The target is the bacterial nucleoid-associated protein IPV69_06990.

Target sequence: MPAMLAKARELQEKMKTMQEELVRRTVTAEAGGGMVEATCNGKMELVKLRIDKSKVDPNDTELIEDLTVAAVHAAQVKAANMAKAEMERIAGSLGLPPGVLPGM

Starting antibody Fv, numbered sequentially along each chain: VH: QVQLQQSGPGLVKPSQTLSLTCGISGDSKSIRRSLWNWLRQSPSRGLEWLGRTTFTSSKGNDYAVSMKSRITINPDTSRNQFSLQLNSVTPEDTAVYYCARLGPYVYGEFHDAIDVWGRGTLVTVSS VL: QSVLTQPPSASGTPGQRVTISCSGSSSIIGDNAVNWYQQVPGKPPKLLIYYNNERPSGVSDRFSGSKSGTSASLAISGLQSEDEADYYCEAADRSLKQLVFGGGTKLTVL

A model of the two together, with the target as the first chain:
């Protein structure tokens, strides 16, 4: 029982550190062959959006809106995968089975 | 229903300029919502992307790093066409050349892939 | 050598399932969507799979795509004689603002 409590505490500390680090890490995705680019942090928060006026018609607001949604979604998928990979690394370091921490 | 019509000479002498034109017909709304590409294919090098242009800005061109010194792609908005010029050709530039569309984004449809291809033009570089 | 690596050939018998791999760097395959093209001899390439696993309208559900890490895969189930073709993977290289293709895989239906 004391060994299980020590493992639980270690997991809690590693998860806290991981979540603090994820906010500082970013991933970038694009849509429309680079017409729109979105950057999210590891918590899936949008931190930057770039629209390439050399490729997209700035008056085509419907296209810009559609591409923005697509780029943001793609960046959020990357961020979720990054967080999932980090959770699996933590579980592995503690001898836990893959997928024990599925919250992502 | 976008369709691409390629034209240009099939034989070019070494050191000359290869010039091809691609006409775009069908859905005119996709022209400004798409990227317009040139590619080529040969048995020795397979399928190669050469570059692309837009009909929204002359600054929107991207070229393959290996081709940047010799390639120019020009849109012609008034004719719905875009051209390829490849300078100083050698026999290694012999290939089937394709123009192609990187398709526009429409909800539920793809646009980050080459969805429409021209029929191809065999260009032979020989003396 | 291609930036994206594919086996030069693959084969199967009618009704079988065959897979074709495409591998590359984390900055290309890992970070970017992978597209697949089918080329029947004498014709231009045709889009088969986009965005790793999406099928355009008109493409049979016998074709599927997947990606894990730095490797992408095209799977063809219920193999048919008309599936005999060359297959190419493609992904963007965002740092160089270009598209890169695999060397192609010739699929033979035995």
């Amino acid at each position: 029982m004391p060994a299980m409590l020590a493992k639980a505490r270690e997991l809690q500390e590693k998860m806290k550190t991981m979540q603090e680090e994820l906010v500082r890490r970013t991933v970038t995705a694009e849509a429309g062959g680079g017409m729109v680019e979105a950057t999210c942090n590891g918590k899936m928060e949008l931190v930057k959006l770039r629209i390439d006026k050399s490729k997209v018609d700035p008056n085509d607001t419907e296209l810009i809106e559609d591409l923005t949604v697509a780029a943001v979604h793609a960046a959020q998928v990357k961020a979720a995968n990054m967080a999932k990979a980090e959770m699996e690394r933590i579980a592995g370091s503690l001898g836990l089975p893959p997928g024990v921490l599925p919250g992502m | 229903q976008v369709q691409l019509q390629q034209s240009g000479p099939g034989l070019v002498k070494p050191s000359q300029t290869l010039s091809l034109t691609c006409g775009i017909s069908g859905d005119s709304k996709s022209i400004r919502r798409s990227l317009w590409n040139w590619l080529r294919q040969s048995p020795s090098r397979g399928l190669e992307w050469l570059g692309r242009t837009t009909f929204t800005s002359s600054k929107g061109n991207d070229y393959a790093v290996s081709m940047k010194s010799r390639i120019t792609i020009n849109p012609d908005t008034s004719r719905n066409q875009f051209s390829l010029q490849l300078n100083s050709v050698t026999p290694e530039d012999t290939a089937v050349y394709y123009c192609a569309r990187l398709g526009p984004y429409v909800y539920g449809e793809f646009h980050d892939a080459i969805d429409v291809w021209g029929r191809g033009t065999l260009v032979t570089v020989s003396s | 050598q291609s930036v994206l690596t594919q086996p030069p050939s693959a084969s199967g018998t009618p009704g079988q399932r065959v897979t074709i791999s495409c591998s590359g760097s984390s900055s290309i395959i890992g970070d970017n969507a992978v597209n697949w093209y089918q080329q029947v001899p004498g014709k231009p390439p045709k889009l088969l799979i986009y965005y790793n696993n999406e099928r355009p309208s008109g493409v049979s559900d016998r074709f599927s795509g997947s990606k894990s890490g730095t490797s992408a895969s095209l799977a063809i189930s219920g193999l048919q004689s008309e599936d005999e073709a060359d297959y190419y993977c493609e992904a963007a290289d965002r740092s160089l603002k270009q598209l890169v293709f695999g060397g192609g895989t010739k699929l033979t239906v035995l």

Everything said here about structures and binding comes from computational prediction, not from measurement.

The first mutant combined heavy-chain Lys59→Arg and Gly108→Asp, and the modelled interface deteriorated severely. Lys59 had only grazed target Ser54, and Gly108 had no consistent contact. The mutant could not be placed reliably on the target, so the cause was unclear, although replacing a flexible glycine with a charged residue may have disturbed CDR-H3. The starting design remained the baseline.

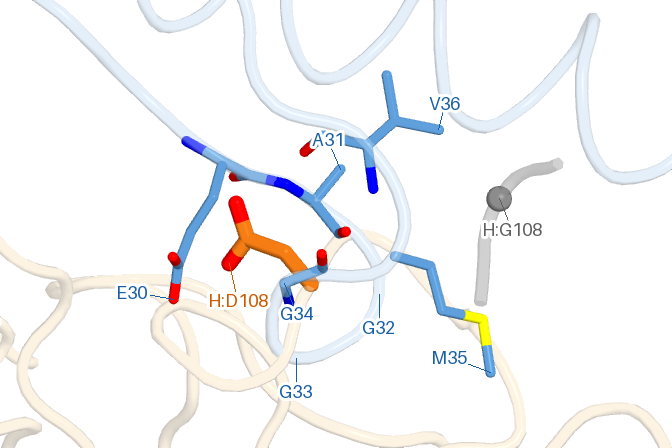
Heavy-chain Gly108→Asp overlaid on the earlier pose near target Glu30 to Val36, with the old residue in gray, the new in orange and the target in blue. The close-ups each come from a single predicted structure, whose polar contacts are dashed; the discussion ignores those that don't recur across predictions.

Heavy-chain Ser34→Leu and Arg52→Tyr were predicted to be highly damaging. Ser34 had sat at the edge of target Met35, and Arg52 just within reach of target Gly33 and Lys55. Such faint contacts did not explain the loss, and no trustworthy pose emerged. Both changes were dropped.

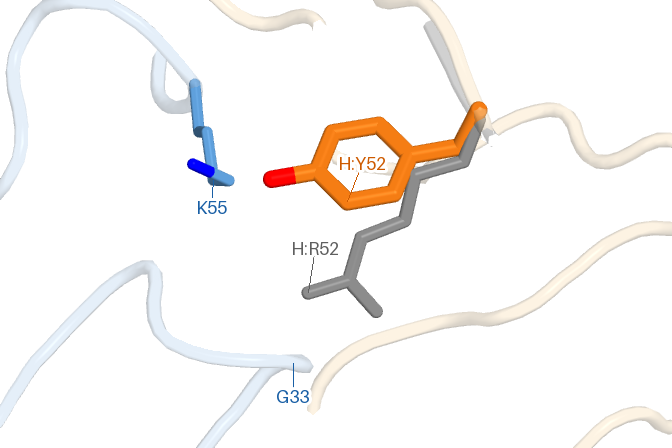
Heavy-chain Arg52→Tyr overlaid on the earlier pose beside target Gly33 and Lys55.

With heavy-chain Pro104→Ile and Phe110→Tyr, both in CDR-H3, the modelled interface improved. Neither original residue had engaged the target consistently. Ile104 now lay against target Gly32, Met35 and Leu67, while Tyr110 rested on Ala31, Leu67 and Ala70 and hydrogen-bonded to the Gly32 backbone. Heavy-chain Tyr105 gave up its contact with target Leu67.

This largely nonpolar patch, where a target loop meets a helix, probably rewarded being covered by branched and aromatic side chains. The pair became part of the baseline, though their separate contributions were unknown.

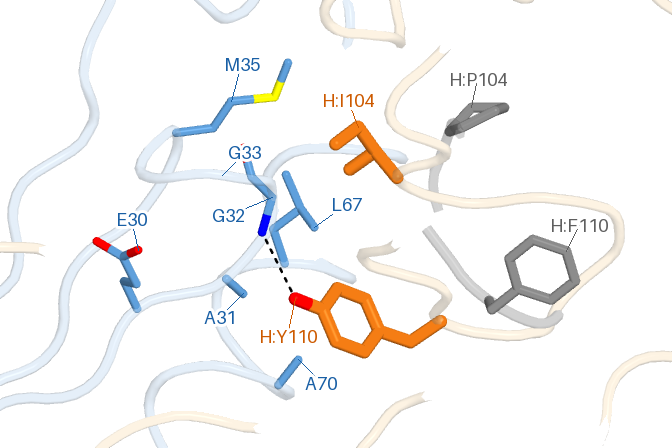
Heavy-chain Pro104→Ile and Phe110→Tyr near target Gly32, Met35, Leu67 and Ala70, with the old binder overlaid on the new pose.

In CDR-H2, heavy-chain Thr54→Pro, Thr56→Ile and Lys59→Arg were together predicted to improve binding. The threonines had hydrogen-bonded to the backbone of target Ser54 and Lys55. Those bonds disappeared, leaving Pro54 against target Lys55 and Ile56 against Lys55 and Val56, while Arg59 stayed peripheral. Elsewhere in the heavy chain, the Gly60 backbone gained a hydrogen bond to target Lys55, and Arg33 added a salt bridge to target Glu62.

Lysine has a long hydrocarbon stem, which may explain why nonpolar neighbours suited it. All three changes were carried forward. Since Arg59 was acceptable here, Gly108→Asp became the likelier culprit in the first mutant.

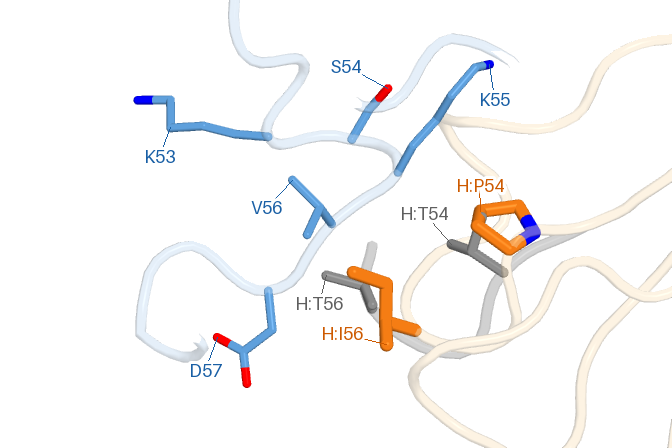
Heavy-chain Thr54→Pro and Thr56→Ile beside the target loop from Lys53 to Asp57.

Heavy-chain Ile56→Val and Tyr105→Phe were predicted to be tolerated, with no clear gain. The shorter valine kept target Lys55 but no longer reached Val56. Phe105 settled against target Leu63, Asp66 and Leu67, a helix the tyrosine had only brushed. Meanwhile, heavy-chain Ile104 lost target Leu67 and heavy-chain Arg32 lost its salt bridge to target Asp57. Gains and losses apparently cancelled, and the baseline stood.

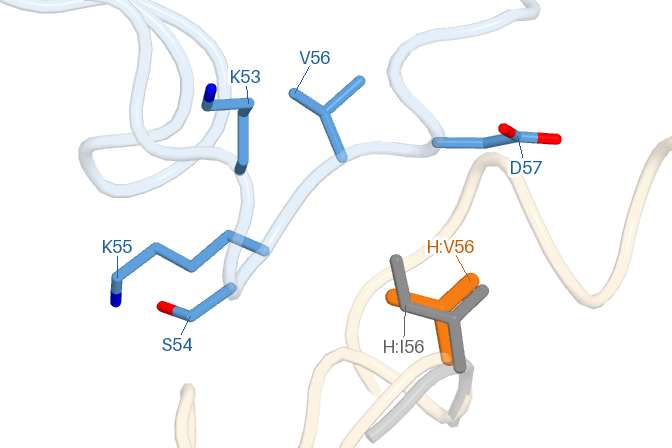
Heavy-chain Ile56→Val next to target Lys55 and Val56.

Next came heavy-chain Arg33→Phe with Gly60→Ala, which was predicted to impair binding drastically and gave no dependable pose. Arg33, in CDR-H1, had paired with target Asp60 and Glu62 while leaning on Leu63, and phenylalanine cannot form salt bridges. Gly60 had offered its backbone to target Lys55, perhaps in a geometry that alanine disfavors. Either change could have been responsible, and neither was kept.

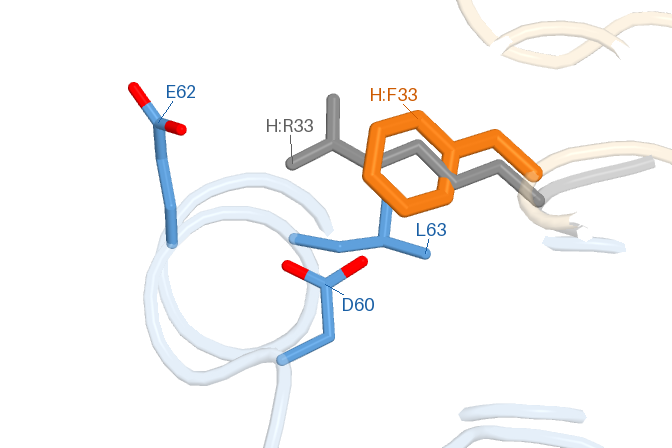
Heavy-chain Arg33→Phe overlaid on the earlier pose near target Asp60, Glu62 and Leu63.

After heavy-chain Arg32→Tyr and Arg59→Lys, the modelled interface was about as good as before. Tyr32 gave up the arginine's salt bridge to target Asp57 and made only glancing contact with Met35 and Leu63. Position 59 remained at the fringe of target Ser54. The Asp57 salt bridge therefore seemed dispensable, but the baseline was left unchanged.

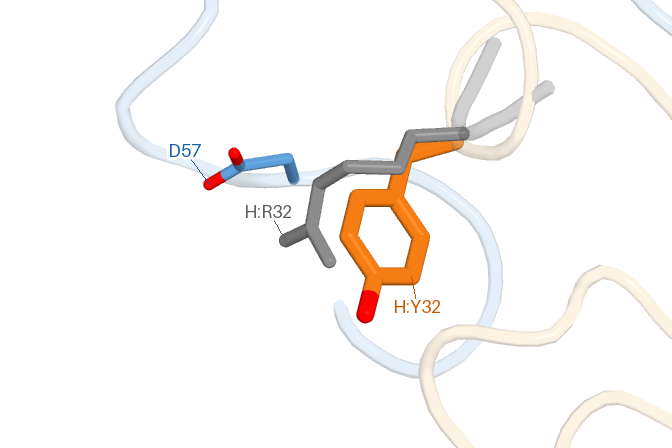
Heavy-chain Arg32→Tyr near target Asp57.

The modelled interface deteriorated sharply with heavy-chain Gly60→Trp and Ile104→Leu. The original residues had supplied the backbone bond to target Lys55 and nonpolar contact with Gly32 and Leu67, and the mutant's placement was too uncertain to show what became of these. Leucine is a mild substitute for isoleucine, whereas tryptophan adds great bulk. Together with the alanine mutant, this suggested that position 60 needs glycine, although neither change was tested alone. The pair was discarded.

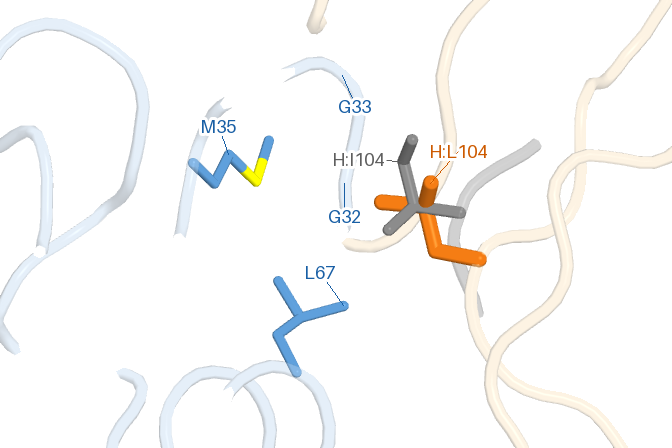
Heavy-chain Ile104→Leu among target Gly32, Gly33, Met35 and Leu67.

Light-chain Glu54→Lys and Ala92→Ser were predicted to be advantageous. Position 54, in CDR-L2, had no consistent target contact before or after, and Ser92, in CDR-L3, only came within light reach of target Glu30. The clearer differences were in the heavy chain, where Ile104 gained target Leu63 and Tyr110 both rested on and hydrogen-bonded to target Asp66.

The benefit may have been indirect, through the seating of CDR-H3 or a more positive antibody facing an acidic surface, but the contacts did not settle this. Both changes joined the baseline.

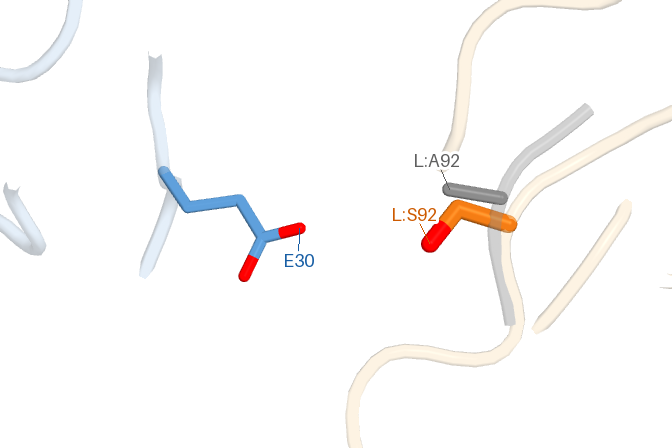
Light-chain Ala92→Ser near target Glu30.

Heavy-chain Arg33→Trp with Asp112→Tyr was predicted to be severely damaging, and no reliable complex was obtained. An aromatic ring again replaced the arginine that had paired with target Asp60 and Glu62. Asp112 had hydrogen-bonded to the backbone of target Gly32 and Gly33, despite lying near the similarly charged Glu30. Glycines leave their backbone accessible to a small polar group, a role a bulky tyrosine would probably fill poorly. The baseline was retained.

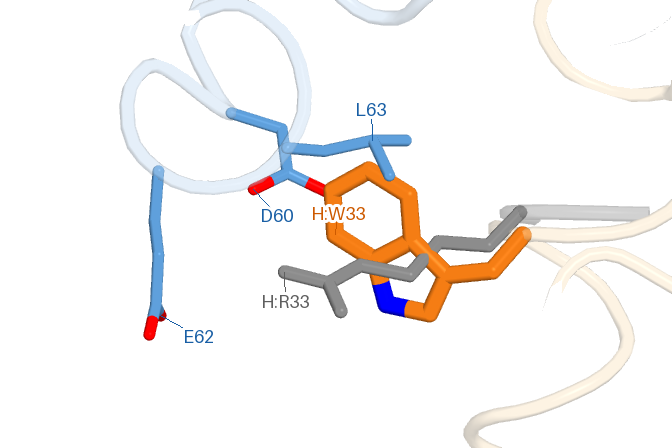
Heavy-chain Arg33→Trp overlaid on the earlier pose near target Asp60, Glu62 and Leu63.

Pairing heavy-chain Tyr110→Phe with light-chain Arg94→Leu was predicted to leave binding essentially unchanged. Phe110 still touched target Asp66 but lost the hydrogen bond to it, along with Leu63 and Leu67. Leu94 kept target Glu30 while losing Thr28 and the salt bridge to Glu37. It also removed a positive charge from beside target Lys78, which light-chain Asp31 now lay against. That relief may have offset the losses. Neither the hydroxyl nor the salt bridge looked essential, but the changes were not adopted.

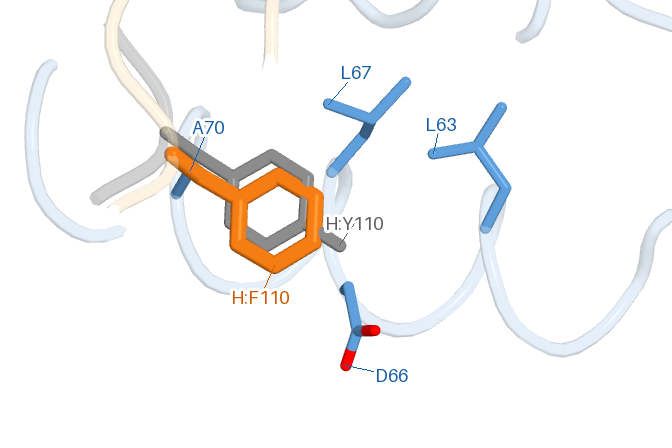
Heavy-chain Tyr110→Phe beside target Leu63, Asp66, Leu67 and Ala70.

For heavy-chain Arg33→Lys and Ile104→Tyr, the modelled interface deteriorated. Lys33 preserved the salt bridge to target Asp60 and the contact with Leu63 but missed Glu62, plausibly because its amine spans less than arginine's broad charged group. Tyr104 held only target Gly32, losing Met35, Leu63 and Leu67, and heavy-chain Tyr110 came away from target Asp66. The ring seemed a poorer fit than isoleucine, though the blame could not be divided. Both were set aside.

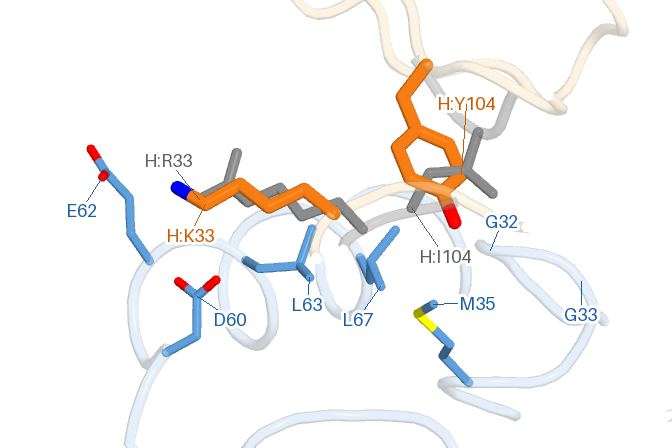
Heavy-chain Arg33→Lys and Ile104→Tyr with target Gly32, Met35, Asp60, Glu62, Leu63 and Leu67.

Heavy-chain Ile56→Thr and Leu102→His were predicted to impair binding. Thr56 lost the isoleucine's contacts with target Lys55 and Val56 without recovering the hydrogen bond that threonine had made in the starting design, perhaps because its CDR-H2 neighbours had changed. His102, like the leucine, only skimmed target Gly33, and heavy-chain Tyr110 again lost target Asp66. The baseline stayed as it was.

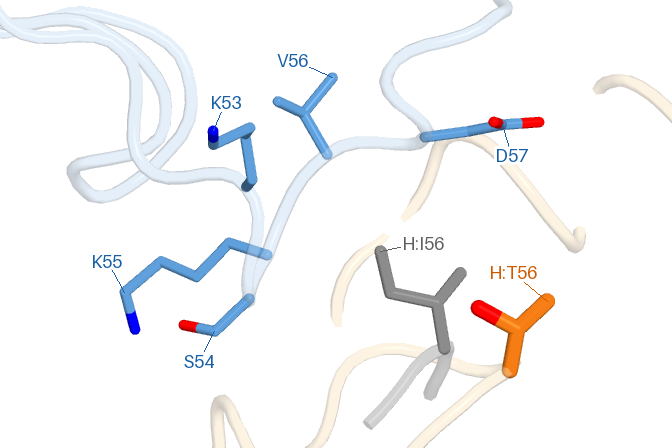
Heavy-chain Ile56→Thr beside target Lys55, Val56 and Asp57.

With heavy-chain Leu35→Lys and Ile56→Phe, predicted binding suffered greatly. Lys35 traded the leucine's contact with target Gly33 for a hydrogen bond to the Gly32 backbone, and Phe56 spread across target Ser54 to Asp57. However, heavy-chain Arg52 lost a hydrogen bond to the target Gly33 backbone, and heavy-chain Ile104 lost target Gly32. Burying a charge at position 35 may have been costly, or the larger ring may have shifted the fit. Broader contact did not make a better design, and neither change was kept.

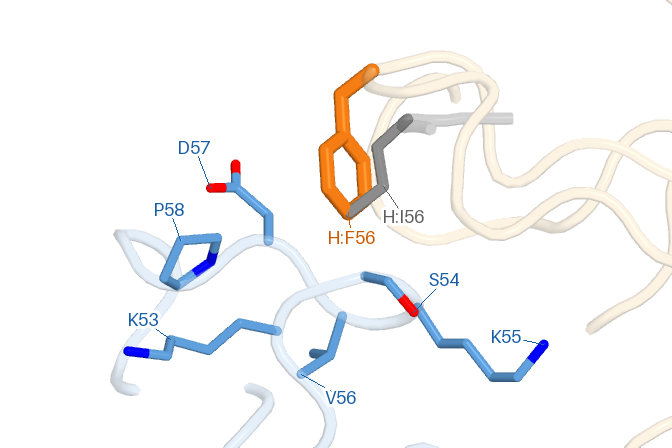
Heavy-chain Ile56→Phe along the target loop from Lys53 to Pro58.

The best design overall carried heavy-chain Thr54→Pro, Thr56→Ile, Lys59→Arg, Pro104→Ile and Phe110→Tyr, plus light-chain Glu54→Lys and Ala92→Ser. Its interface was confidently modelled, and it was predicted to bind far better than the starting design.

Final sequence: VH: QVQLQQSGPGLVKPSQTLSLTCGISGDSKSIRRSLWNWLRQSPSRGLEWLGRTPFISSRGNDYAVSMKSRITINPDTSRNQFSLQLNSVTPEDTAVYYCARLGIYVYGEYHDAIDVWGRGTLVTVSS VL: QSVLTQPPSASGTPGQRVTISCSGSSSIIGDNAVNWYQQVPGKPPKLLIYYNNKRPSGVSDRFSGSKSGTSASLAISGLQSEDEADYYCEASDRSLKQLVFGGGTKLTVL

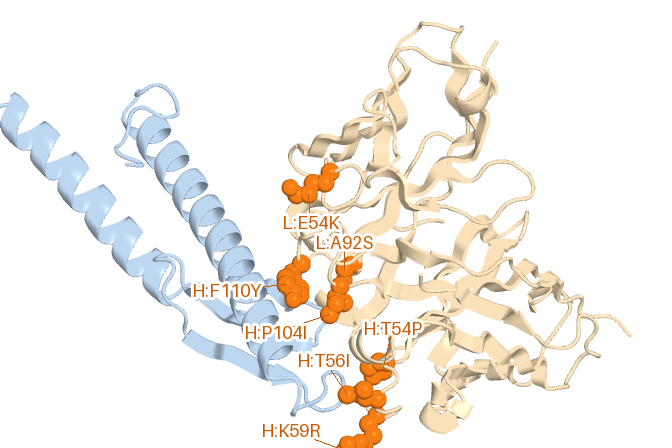
The final complex, with the target in pale blue, the binder in pale orange and the side chains that differ from the start as orange spheres.

Against this target, the predictions favor covering the patch around Gly32, Met35, Leu63 and Leu67 with a branched nonpolar residue at heavy-chain 104 and an aromatic at heavy-chain 110. They favor heavy-chain Arg33 facing the target's acidic Asp60 and Glu62, and heavy-chain Asp112 bonding to the backbone of target Gly32 and Gly33, with heavy-chain Leu35 and Arg52 alongside. Target Lys55 appears best surrounded by heavy-chain Pro54, isoleucine or valine at 56, the backbone of Gly60 and a salt bridge from Asp62. Heavy-chain 32, 59 and 105 and light-chain 94 look more forgiving.

Because changes were always combined, the warnings are inferences. The predictions argue against replacing heavy-chain Arg33, Gly60 or Gly108, placing a charge at heavy-chain 35, or putting aromatic rings at heavy-chain 52, 56, 104 or 112.